Q: An arginine flanked by a methionine and a phenylalanine stands out at the site on this target, a probable chorismate pyruvate-lyase from Aliiglaciecola.

The target's sequence: MSFPVDVPNSWNPADRVSVPDPLLKNWLLDTGSLTERLQSQCMRFDLTLIGQRQMQPEVEEMKQLSLSGDGRFQIREVILSGNGQPWVFARSVLPQALCDMDLANLGRRPLGQIIFNDERFVRQPFQLLKIDAGDPFQTHIHVDPRFQLWGRRSVFQFNRLQLMVAEIFLPRCPAYRQLNGE

The starting minibinder, 68 residues long: MTVLDLDVSEFTDERIAEITDALERRPGKEVVNILVIRYEEDGRRYTDVTLRFDDGDEFSAEFRDRDD

Predicted structure:
């Protein structure tokens, strides 16, 4: 799996997107820690780093990031897996100045744990993404290409810095599992 | 052999022994969650494992991965 992953960039404000499944909508718009929610759904939870490198974000991402320090960024991409199944692909756009602050080893720890537990991080409203079945993205990350996928993205404010976290729910993610009516 | 139904094939034998020892020191406790973080530093690969027990105790160990 090569780094960086080519992620579709057709993001829309969450209030302009119709999410047909209530369970999926609940997961996509949950302002709590996604990492902790995923951990509650499995015995073993894996975070696997695809890559992290100083590089320029995509042009569309830069348009979302109005406060960036000195204009340098790290791109971080991970797979979050439950019980050995890939559940979430996450891409983060981190201003280098934030990385230099050494906030609990941002490069090594689940960002959701850091962001959620520090009130200085303020989340902007979610944007949503729908990835059609057969998109090259599914092939790039080695998942079943027959699935339509959903993603969410937020810009976070930390002092004068902004970072972006995008999370694409992969086919095996619990967010797609129907609620058991029992 | 799996420890806690984990695939630990990428860990060294010394680190597997640390996990086994941590379990043996906590008889009657159950592991309720396992967090595995894989990362790279200075061109070397590492795996960080945290076990959470049913009484809130935690055990963490960092392993250097095999280079293959």
């Amino acid at each position: 799996m090569s780094f960086p992953v080519d992620v579709p960039n057709s993001w829309n404000p969450a209030d302009r997107v119709s999410v047909p499944d209530p369970l999926l909508k609940n997961w996509l718009l949950d302002t709590g820690s996604l990492t902790e929610r995923l951990q509650s759904q499995c015995m073993r939870f894996d975070l696997t780093l695809i890559g992290q490198r100083q590089m320029q974000p995509e042009v569309e991402e830069m348009k979302q990031l109005s406060l960036s320090g000195d204009g340098r960024f790290q791109i971080r991409e991970v797979i979050l897996s439950g019980n050995g199944q890939p559940w979430v692909f996450a891409r983060s756009v981190l201003p280098q100045a934030l990385c230099d602050m050494d906030l609990a080893n941002l490069g090594r720890r689940p960002l959701g744990q850091i962001i959620f537990n520090d009130e200085r991080f303020v989340r902007q409203p979610f944007q949503l993404l729908k990835i059609d079945a057969g998109d090259p993205f599914q092939t790039h990350i080695h998942v079943d290409p027959r699935f339509q996928l959903w993603g969410r993205r937020s810009v976070f404010q930390f002092n004068r810095l902004q970072l972006m976290v995008a999370e694409i729910f992969l086919p095996r993610c619990p967010a797609y599992r129907q609620l058991n009516g029992e | 052999m799996t420890v806690l139904d984990l695939d630990v094939s990428e860990f060294t034998d010394e680190r597997i022994a640390e996990i086994t020892d941590a379990l043996e020191r906590r008889p009657g406790k159950e592991v309720v969650n396992i967090l595995v973080i894989r990362y790279e530093e200075d061109g070397r690969r590492y795996t960080d494992v945290t076990l959470r027990f049913d009484d809130g105790d935690e055990f963490s160990a960092e392993f250097r991965d095999r280079d293959d």

What kind of evidence is there for each replacement?

A: Every structure is a model, and every verdict on binding is a prediction drawn from the modelled interface, with nothing measured. Each step modifies the running best, and its replacements carry forward only if they improve on it.

Q: The first step makes T20K in the binder's first helix and L35H in its first strand. The start has no reliable placement on the target, so neither old residue has known contacts. True or false: predicted binding changes very little.

A: False; it deteriorates. The variant has no reliable placement either, so contacts cannot say why.

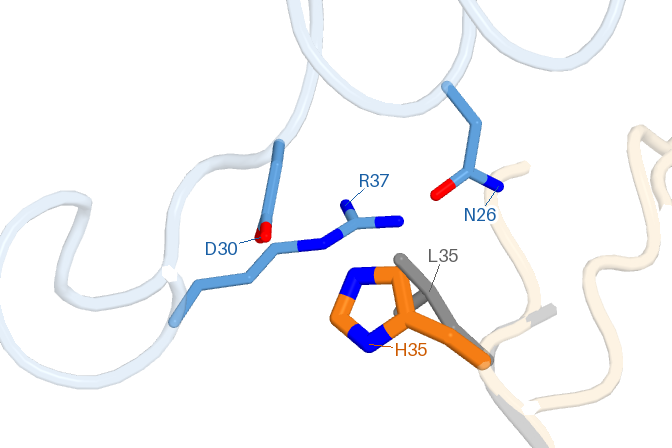
L35H is shown near target Asn26, Asp30 and Arg37, with the old binder laid onto the new pose, the old side chain gray, the new one orange and target residues blue. Dashes in these pictures mark polar contacts in a single prediction; the text counts only contacts that most of the models share.

Q: Next, L35H comes with Y39W in the first strand and R64E in the third, again without known contacts. What do they do to the strength of the complex?

A: They are predicted to weaken it. No convincing arrangement emerges, and their effects cannot be separated.

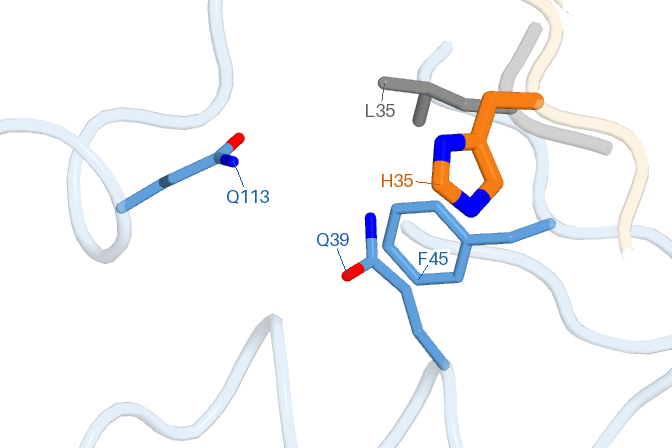
L35H is shown with target Gln39, Phe45 and Gln113.

Q: I34Y and L35Y put tyrosines in place of two aliphatic neighbours in the first strand. Could that cost the binder some grip?

A: Yes, the predicted grip loosens. With placement uncertain before and after, the cause is unclear.

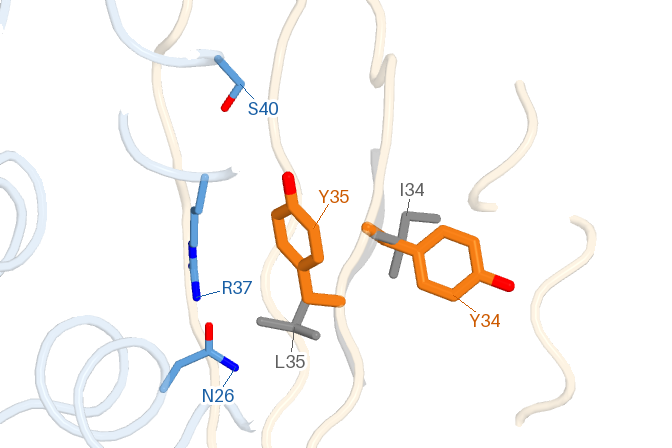
I34Y and L35Y are shown near target Asn26, Arg37 and Ser40, with the old binder laid onto the new pose.

Q: Would L35H alone count as an affinity-maturing change?

A: No, it erodes predicted affinity. Histidine is more polar than leucine, but there is no dependable interface to interpret. The start remains the running best.

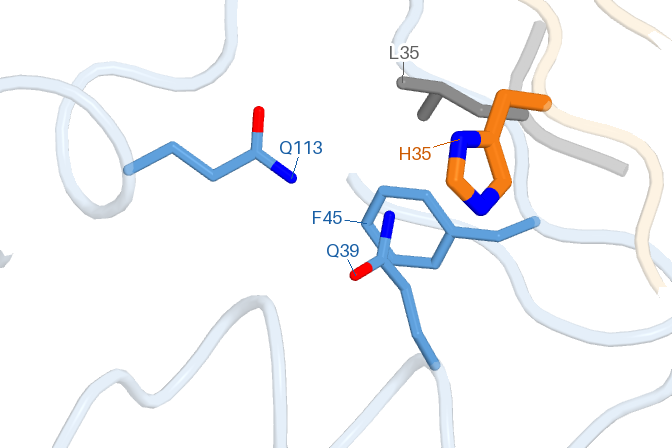
L35H appears beside target Gln39, Phe45 and Gln113.

Q: Now take E14D in the first helix, Y39W in the first strand and R52S in the second, still with no established contacts. Is binding preserved?

A: Preserved and improved, in the prediction, and this becomes the running best. The binder now has a definite placement, with its Trp39 against target Leu49 and Arg108, while its Asp14 and Ser52 make no lasting contact. The broad indole plausibly suits the leucine and the arginine's long flank. Still, Y39W also appeared in a losing combination, so it cannot take sole credit.

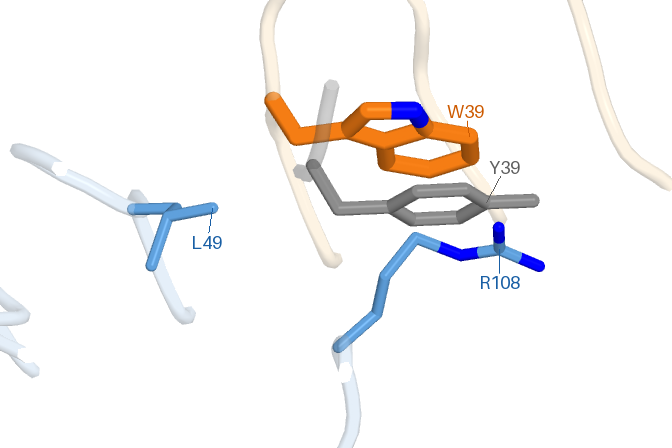
Y39W is shown with target Leu49 and Arg108.

Q: E10Y changes a binder loop residue that grazes target Arg44, and W39Q replaces that tryptophan. Frankly, is this bad news for binding?

A: Yes, predicted binding suffers, and the placement becomes uncertain. Losing the ring against target Leu49 and Arg108 is a likely cause, though E10Y may contribute.

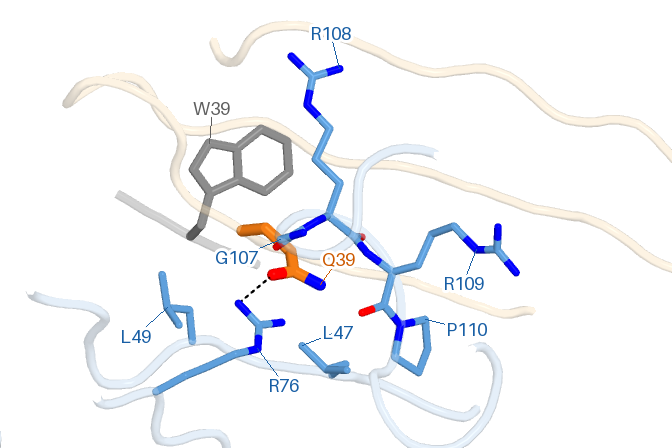
W39Q is shown with target residues including Leu47, Leu49 and Arg108.

Q: The binder's Leu35 now rests against target Phe45. True or false: compared with the running best, L35H changes binding very little.

A: False; predicted binding deteriorates sharply, and the binder has no clear seat. The inference is that a polar imidazole is a poor substitute for leucine against the phenyl ring.

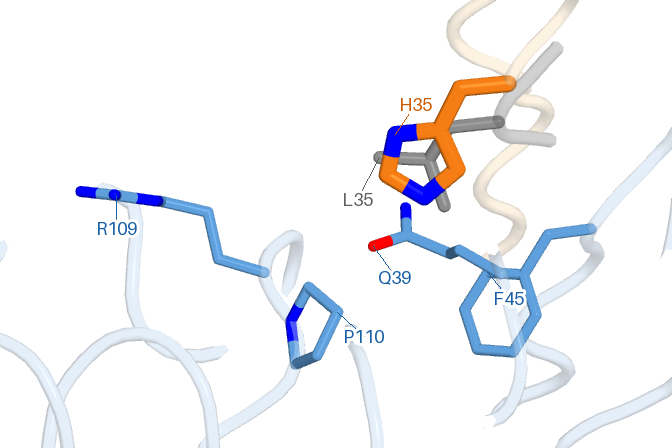
L35H is shown with target Gln39, Phe45, Arg109 and Pro110.

Q: In the same binder strand, Asn33 hydrogen-bonds to target Gln39, and Ile37 nestles against target Leu47, Arg108 and Arg109. What do N33D and I37T do to the strength of the complex?

A: They weaken it greatly in the model, leaving no trustworthy arrangement. Threonine offers less nonpolar surface, and aspartate brings a charge that may be costly to bury. Either could be responsible.

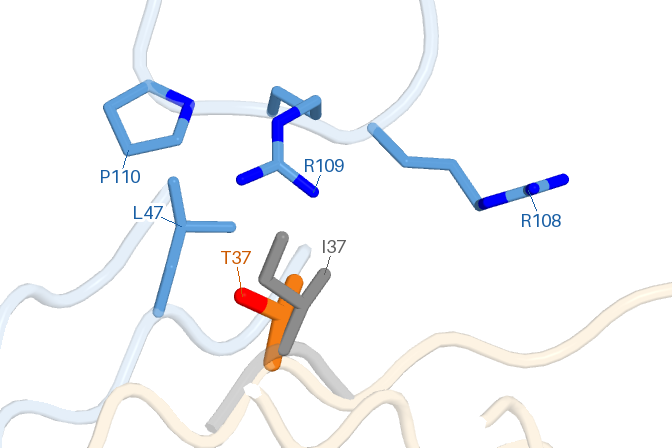
I37T is shown with target Leu47, Arg108, Arg109 and Pro110, with the variant laid onto the earlier design's pose.

Q: Glu62, in the binder's third strand, forms a salt bridge with target Arg108. Could E62Y cost some grip?

A: Yes, the computed grip loosens. The tyrosine finds no consistent partner on the target, which suggests that the negative charge is what makes this position useful.

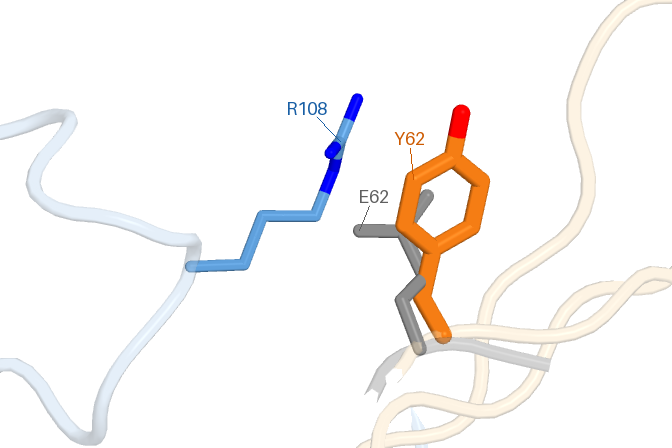
E62Y is shown with target Arg108.

Q: The next step combines L35R, V36M and W39F. Binder Leu35 meets target Phe45, and binder Trp39 meets target Leu49 and Arg108. Binder Val36 lies against target Arg44 and Asp46, pairing its backbone with Phe45 and Leu47. Would this mature affinity?

A: No, predicted affinity erodes severely, and the binder cannot be placed reliably. A charge beside target Phe45 and a smaller ring at binder position 39 are both plausible causes, but no replacement is isolated.

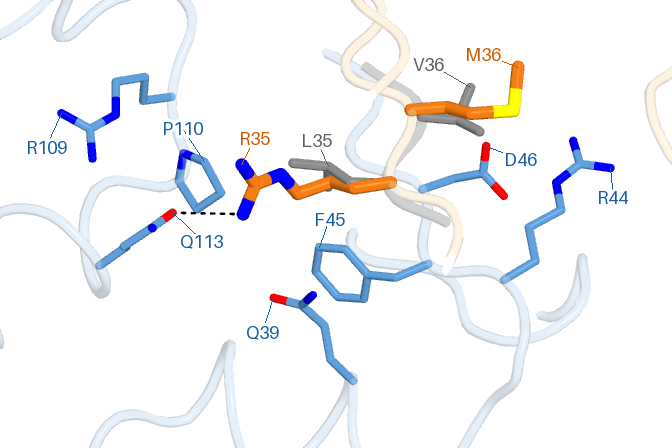
V36M and L35R are shown with target residues including Arg44, Phe45 and Asp46.

Q: Early in the binder's first strand, Val32 brushes target Met43, next to Asn33 with its hydrogen bond to target Gln39. Is binding preserved with V32L and N33Y?

A: Yes, predicted binding is essentially preserved, so the running best stands. The leucine still brushes Met43, and the tyrosine only skims Gln39 and Met43. That hydrogen bond seems dispensable.

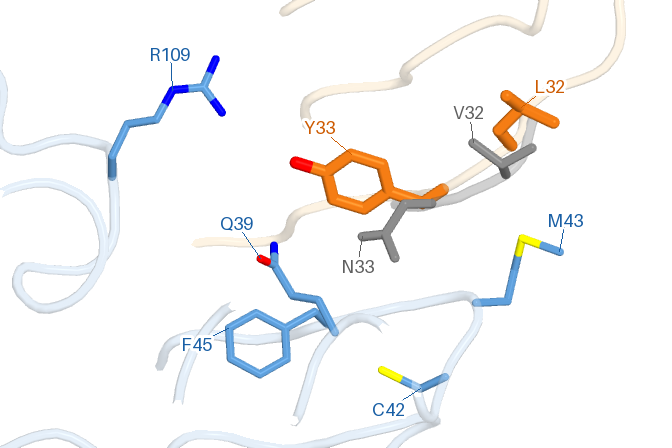
V32L and N33Y are shown with target residues including Gln39, Cys42 and Met43.

Q: N33S, L35Y and V36F change the binder residues facing target Gln39, Phase45 and the Arg44 and Asp46 pair, respectively. Plainly, is that bad news?

A: Yes, binding is expected to suffer. The serine just reaches target Met43, the tyrosine spreads over Phe45, Leu47 and Pro110, and the phenylalanine keeps the valine's contacts. Meanwhile, binder Leu6 and Ile34 lose their packing against target Arg44. The larger rings may disturb the surrounding fit, though the three effects are entangled.

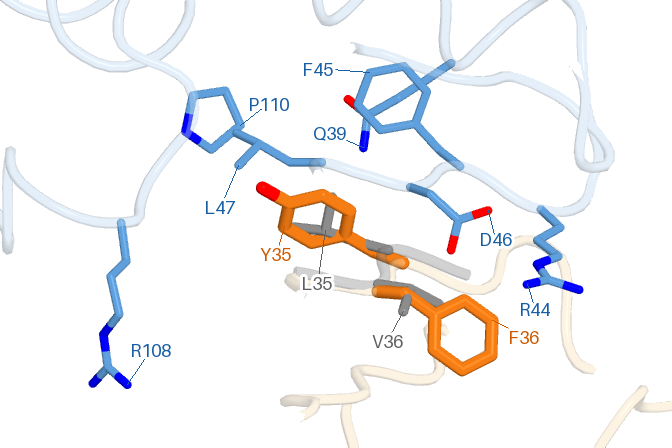
V36F and L35Y are shown with target residues including Arg44, Phe45, Asp46 and Leu47.

Q: The binder's loop residue Glu10 makes only glancing contact with target Arg44. True or false: E10K changes binding very little.

A: True, as predicted, and it is not kept. The lysine has no stable contact. Binder Asp5 gains a salt bridge to target Arg44, while binder Leu6 and Arg38 lose their contact with it, and binder Leu35 reaches target Pro110. These shifts may cancel out.

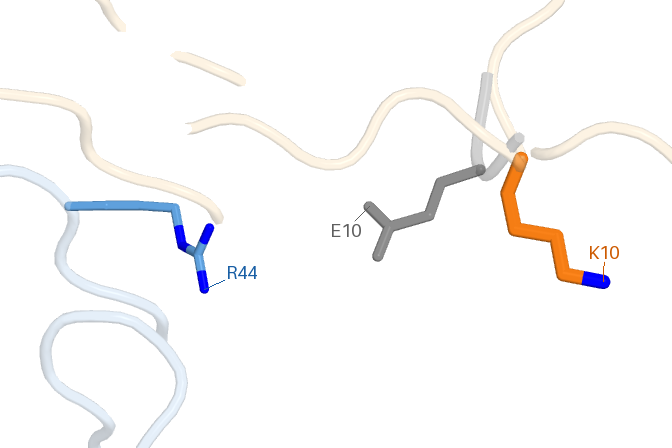
E10K is shown with target Arg44.

Q: Binder Arg38 pairs its backbone with target Leu47 and Leu49, touches Thr48 and forms a salt bridge with Asp46, close to the positive Arg44. Binder Ser52 has no regular partner. What do R38T and S52R do to the complex?

A: They strengthen it in the prediction, and both carry forward. Thr38 keeps the backbone pairing and sheds the arginine's other contacts, while the restored Arg52 forms a salt bridge with target Glu36. Binder Asp7 gains a hydrogen bond to target Arg44 as binder Leu6 leaves it, and binder Asn33 bonds to the backbone of target Cys42 and Met43. Relief of charge repulsion, the new bridge or both could explain the gain.

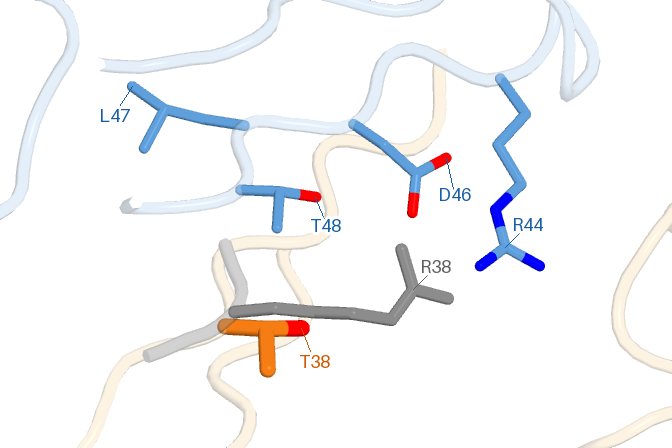
R38T is shown with target Arg44, Asp46, Leu47 and Thr48.

Q: Ile16, in the binder's first helix, has no sustained contact with the target. Could I16L cost some grip?

A: No, the predicted grip stays about as before, and isoleucine is retained. Leucine also stays off the target, which probably explains it, although binder Ile37 loses touch with target Arg108.

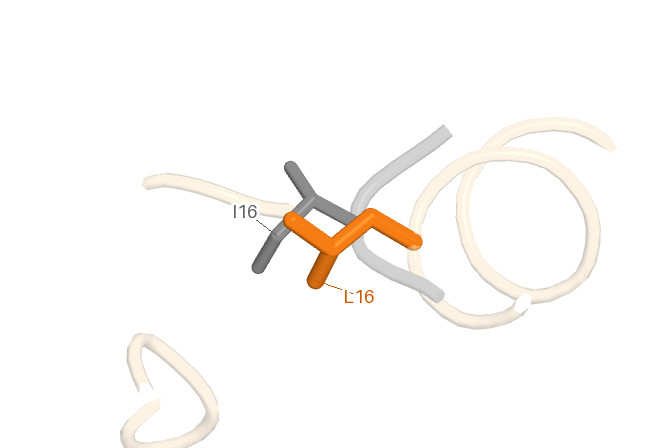
I16L is shown, with no target residue close enough to draw.

Q: Consider T38R, W39Y and D65N. Binder Thr38 pairs with target Leu47 and Leu49, binder Trp39 covers target Leu49 and Arg108, and Asp65 sits in a binder loop without a partner. Is this affinity maturation?

A: No, computed affinity falls steeply, and the placement is no longer credible. Renewed repulsion from target Arg44 and the loss of the indole are reasonable suspects, but this step cannot separate them.

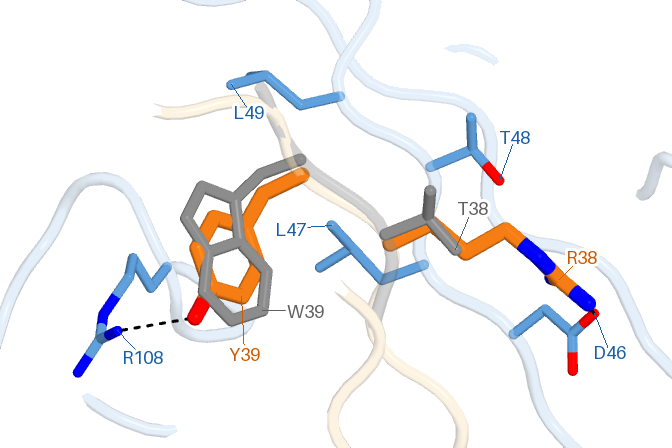
T38R and W39Y are shown with target Asp46, Leu47, Thr48, Leu49 and Arg108.

Q: Binder Asn33 now leans on target Gln39 and hydrogen-bonds to its side chain, as well as to the backbone of Gln39, Cys42 and Met43. Is binding preserved with N33A?

A: Preserved and improved, by prediction, making this the running best. Alanine only grazes target Met43, but binder Phe11, Val31 and Ile37 gain packing against target Arg44, Met43 and Pro110, respectively. Binder Val36 parts from target Arg44 and binder Ile37 from target Arg108, and Thr38 loses its backbone bond to target Leu49. Perhaps a small side chain lets the binder settle differently, and the asparagine's bonds scarcely repaid the cost of shedding water.

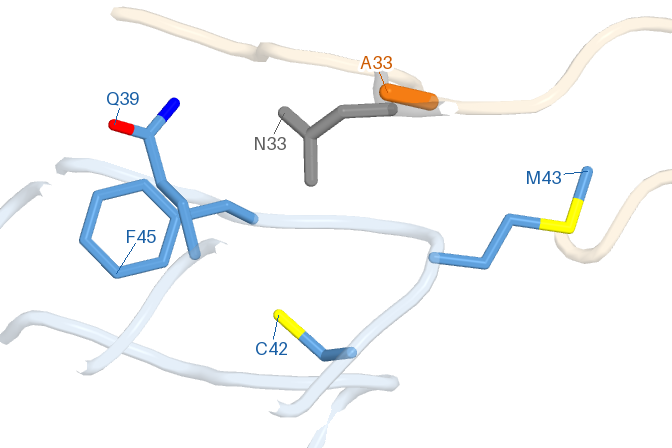
N33A is shown with target Gln39, Cys42, Met43 and Phe45.

Q: That leaves binder Thr38 with its backbone bond to target Leu47. Honestly, is T38R alone bad news?

A: Yes, predicted binding suffers badly. The arginine regains target Asp46, Thr48 and the Leu49 backbone, and binder Leu6, Ile37 and Trp39 pick up packing. But it again sits near target Arg44, which loses its hydrogen bond with binder Asp7, its salt bridge with Glu10 and its packing with Phe11. Repulsion and the disrupted loop contacts apparently outweigh the gains.

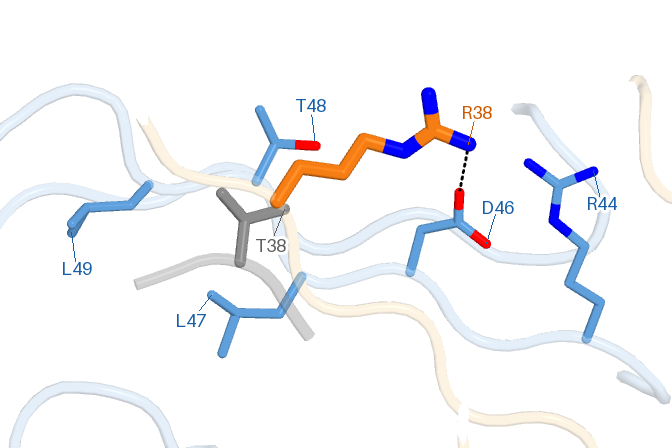
T38R is shown with target Arg44, Asp46, Leu47, Thr48 and Leu49.

Q: Which design is best overall?

A: The one from the N33A step, predicted to bind far better than the start and with a confidently modelled interface. It carries E14D, N33A, R38T and Y39W, with position 52 back to its original arginine.

Its sequence: MTVLDLDVSEFTDDRIAEITDALERRPGKEVVAILVITWEEDGRRYTDVTLRFDDGDEFSAEFRDRDD

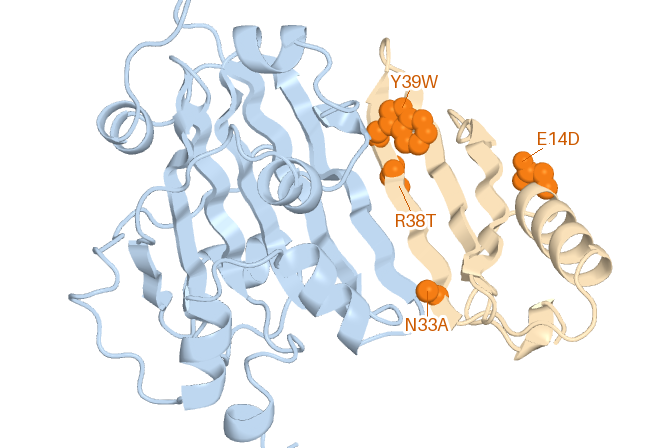
The whole final complex is shown with the target pale blue, the binder pale orange and the side chains that differ from the start as orange spheres.

Q: So what does this target want from a binder?

A: The predictions favor a strand that pairs backbone to backbone, through binder positions 34, 36 and 38, with target Met43, Phe45 and Leu47. Along it they favor nonpolar side chains: Leu35 against target Phe45, Ile37 against target Leu47 and Pro110, and Trp39 against target Arg108. The evidence for the last two comes from combined replacements. Alanine does better than asparagine at binder position 33, and neutral threonine far better than arginine at 38.

Around that strand, the models favor partners for the target's arginines: acidic Glu62 for Arg108, and the loop bearing Asp7, Glu10 and Phe11 for Arg44. Binder Arg45 adds hydrogen bonds to the backbone of target Leu49 and Ile50. The predictions argue against histidine at binder position 35, losing the charge at 62 and, less certainly, bulky rings at 35 and 36 or smaller residues at 39. They strongly disfavor arginine at 38, where a salt bridge to target Asp46 comes with a like charge beside target Arg44.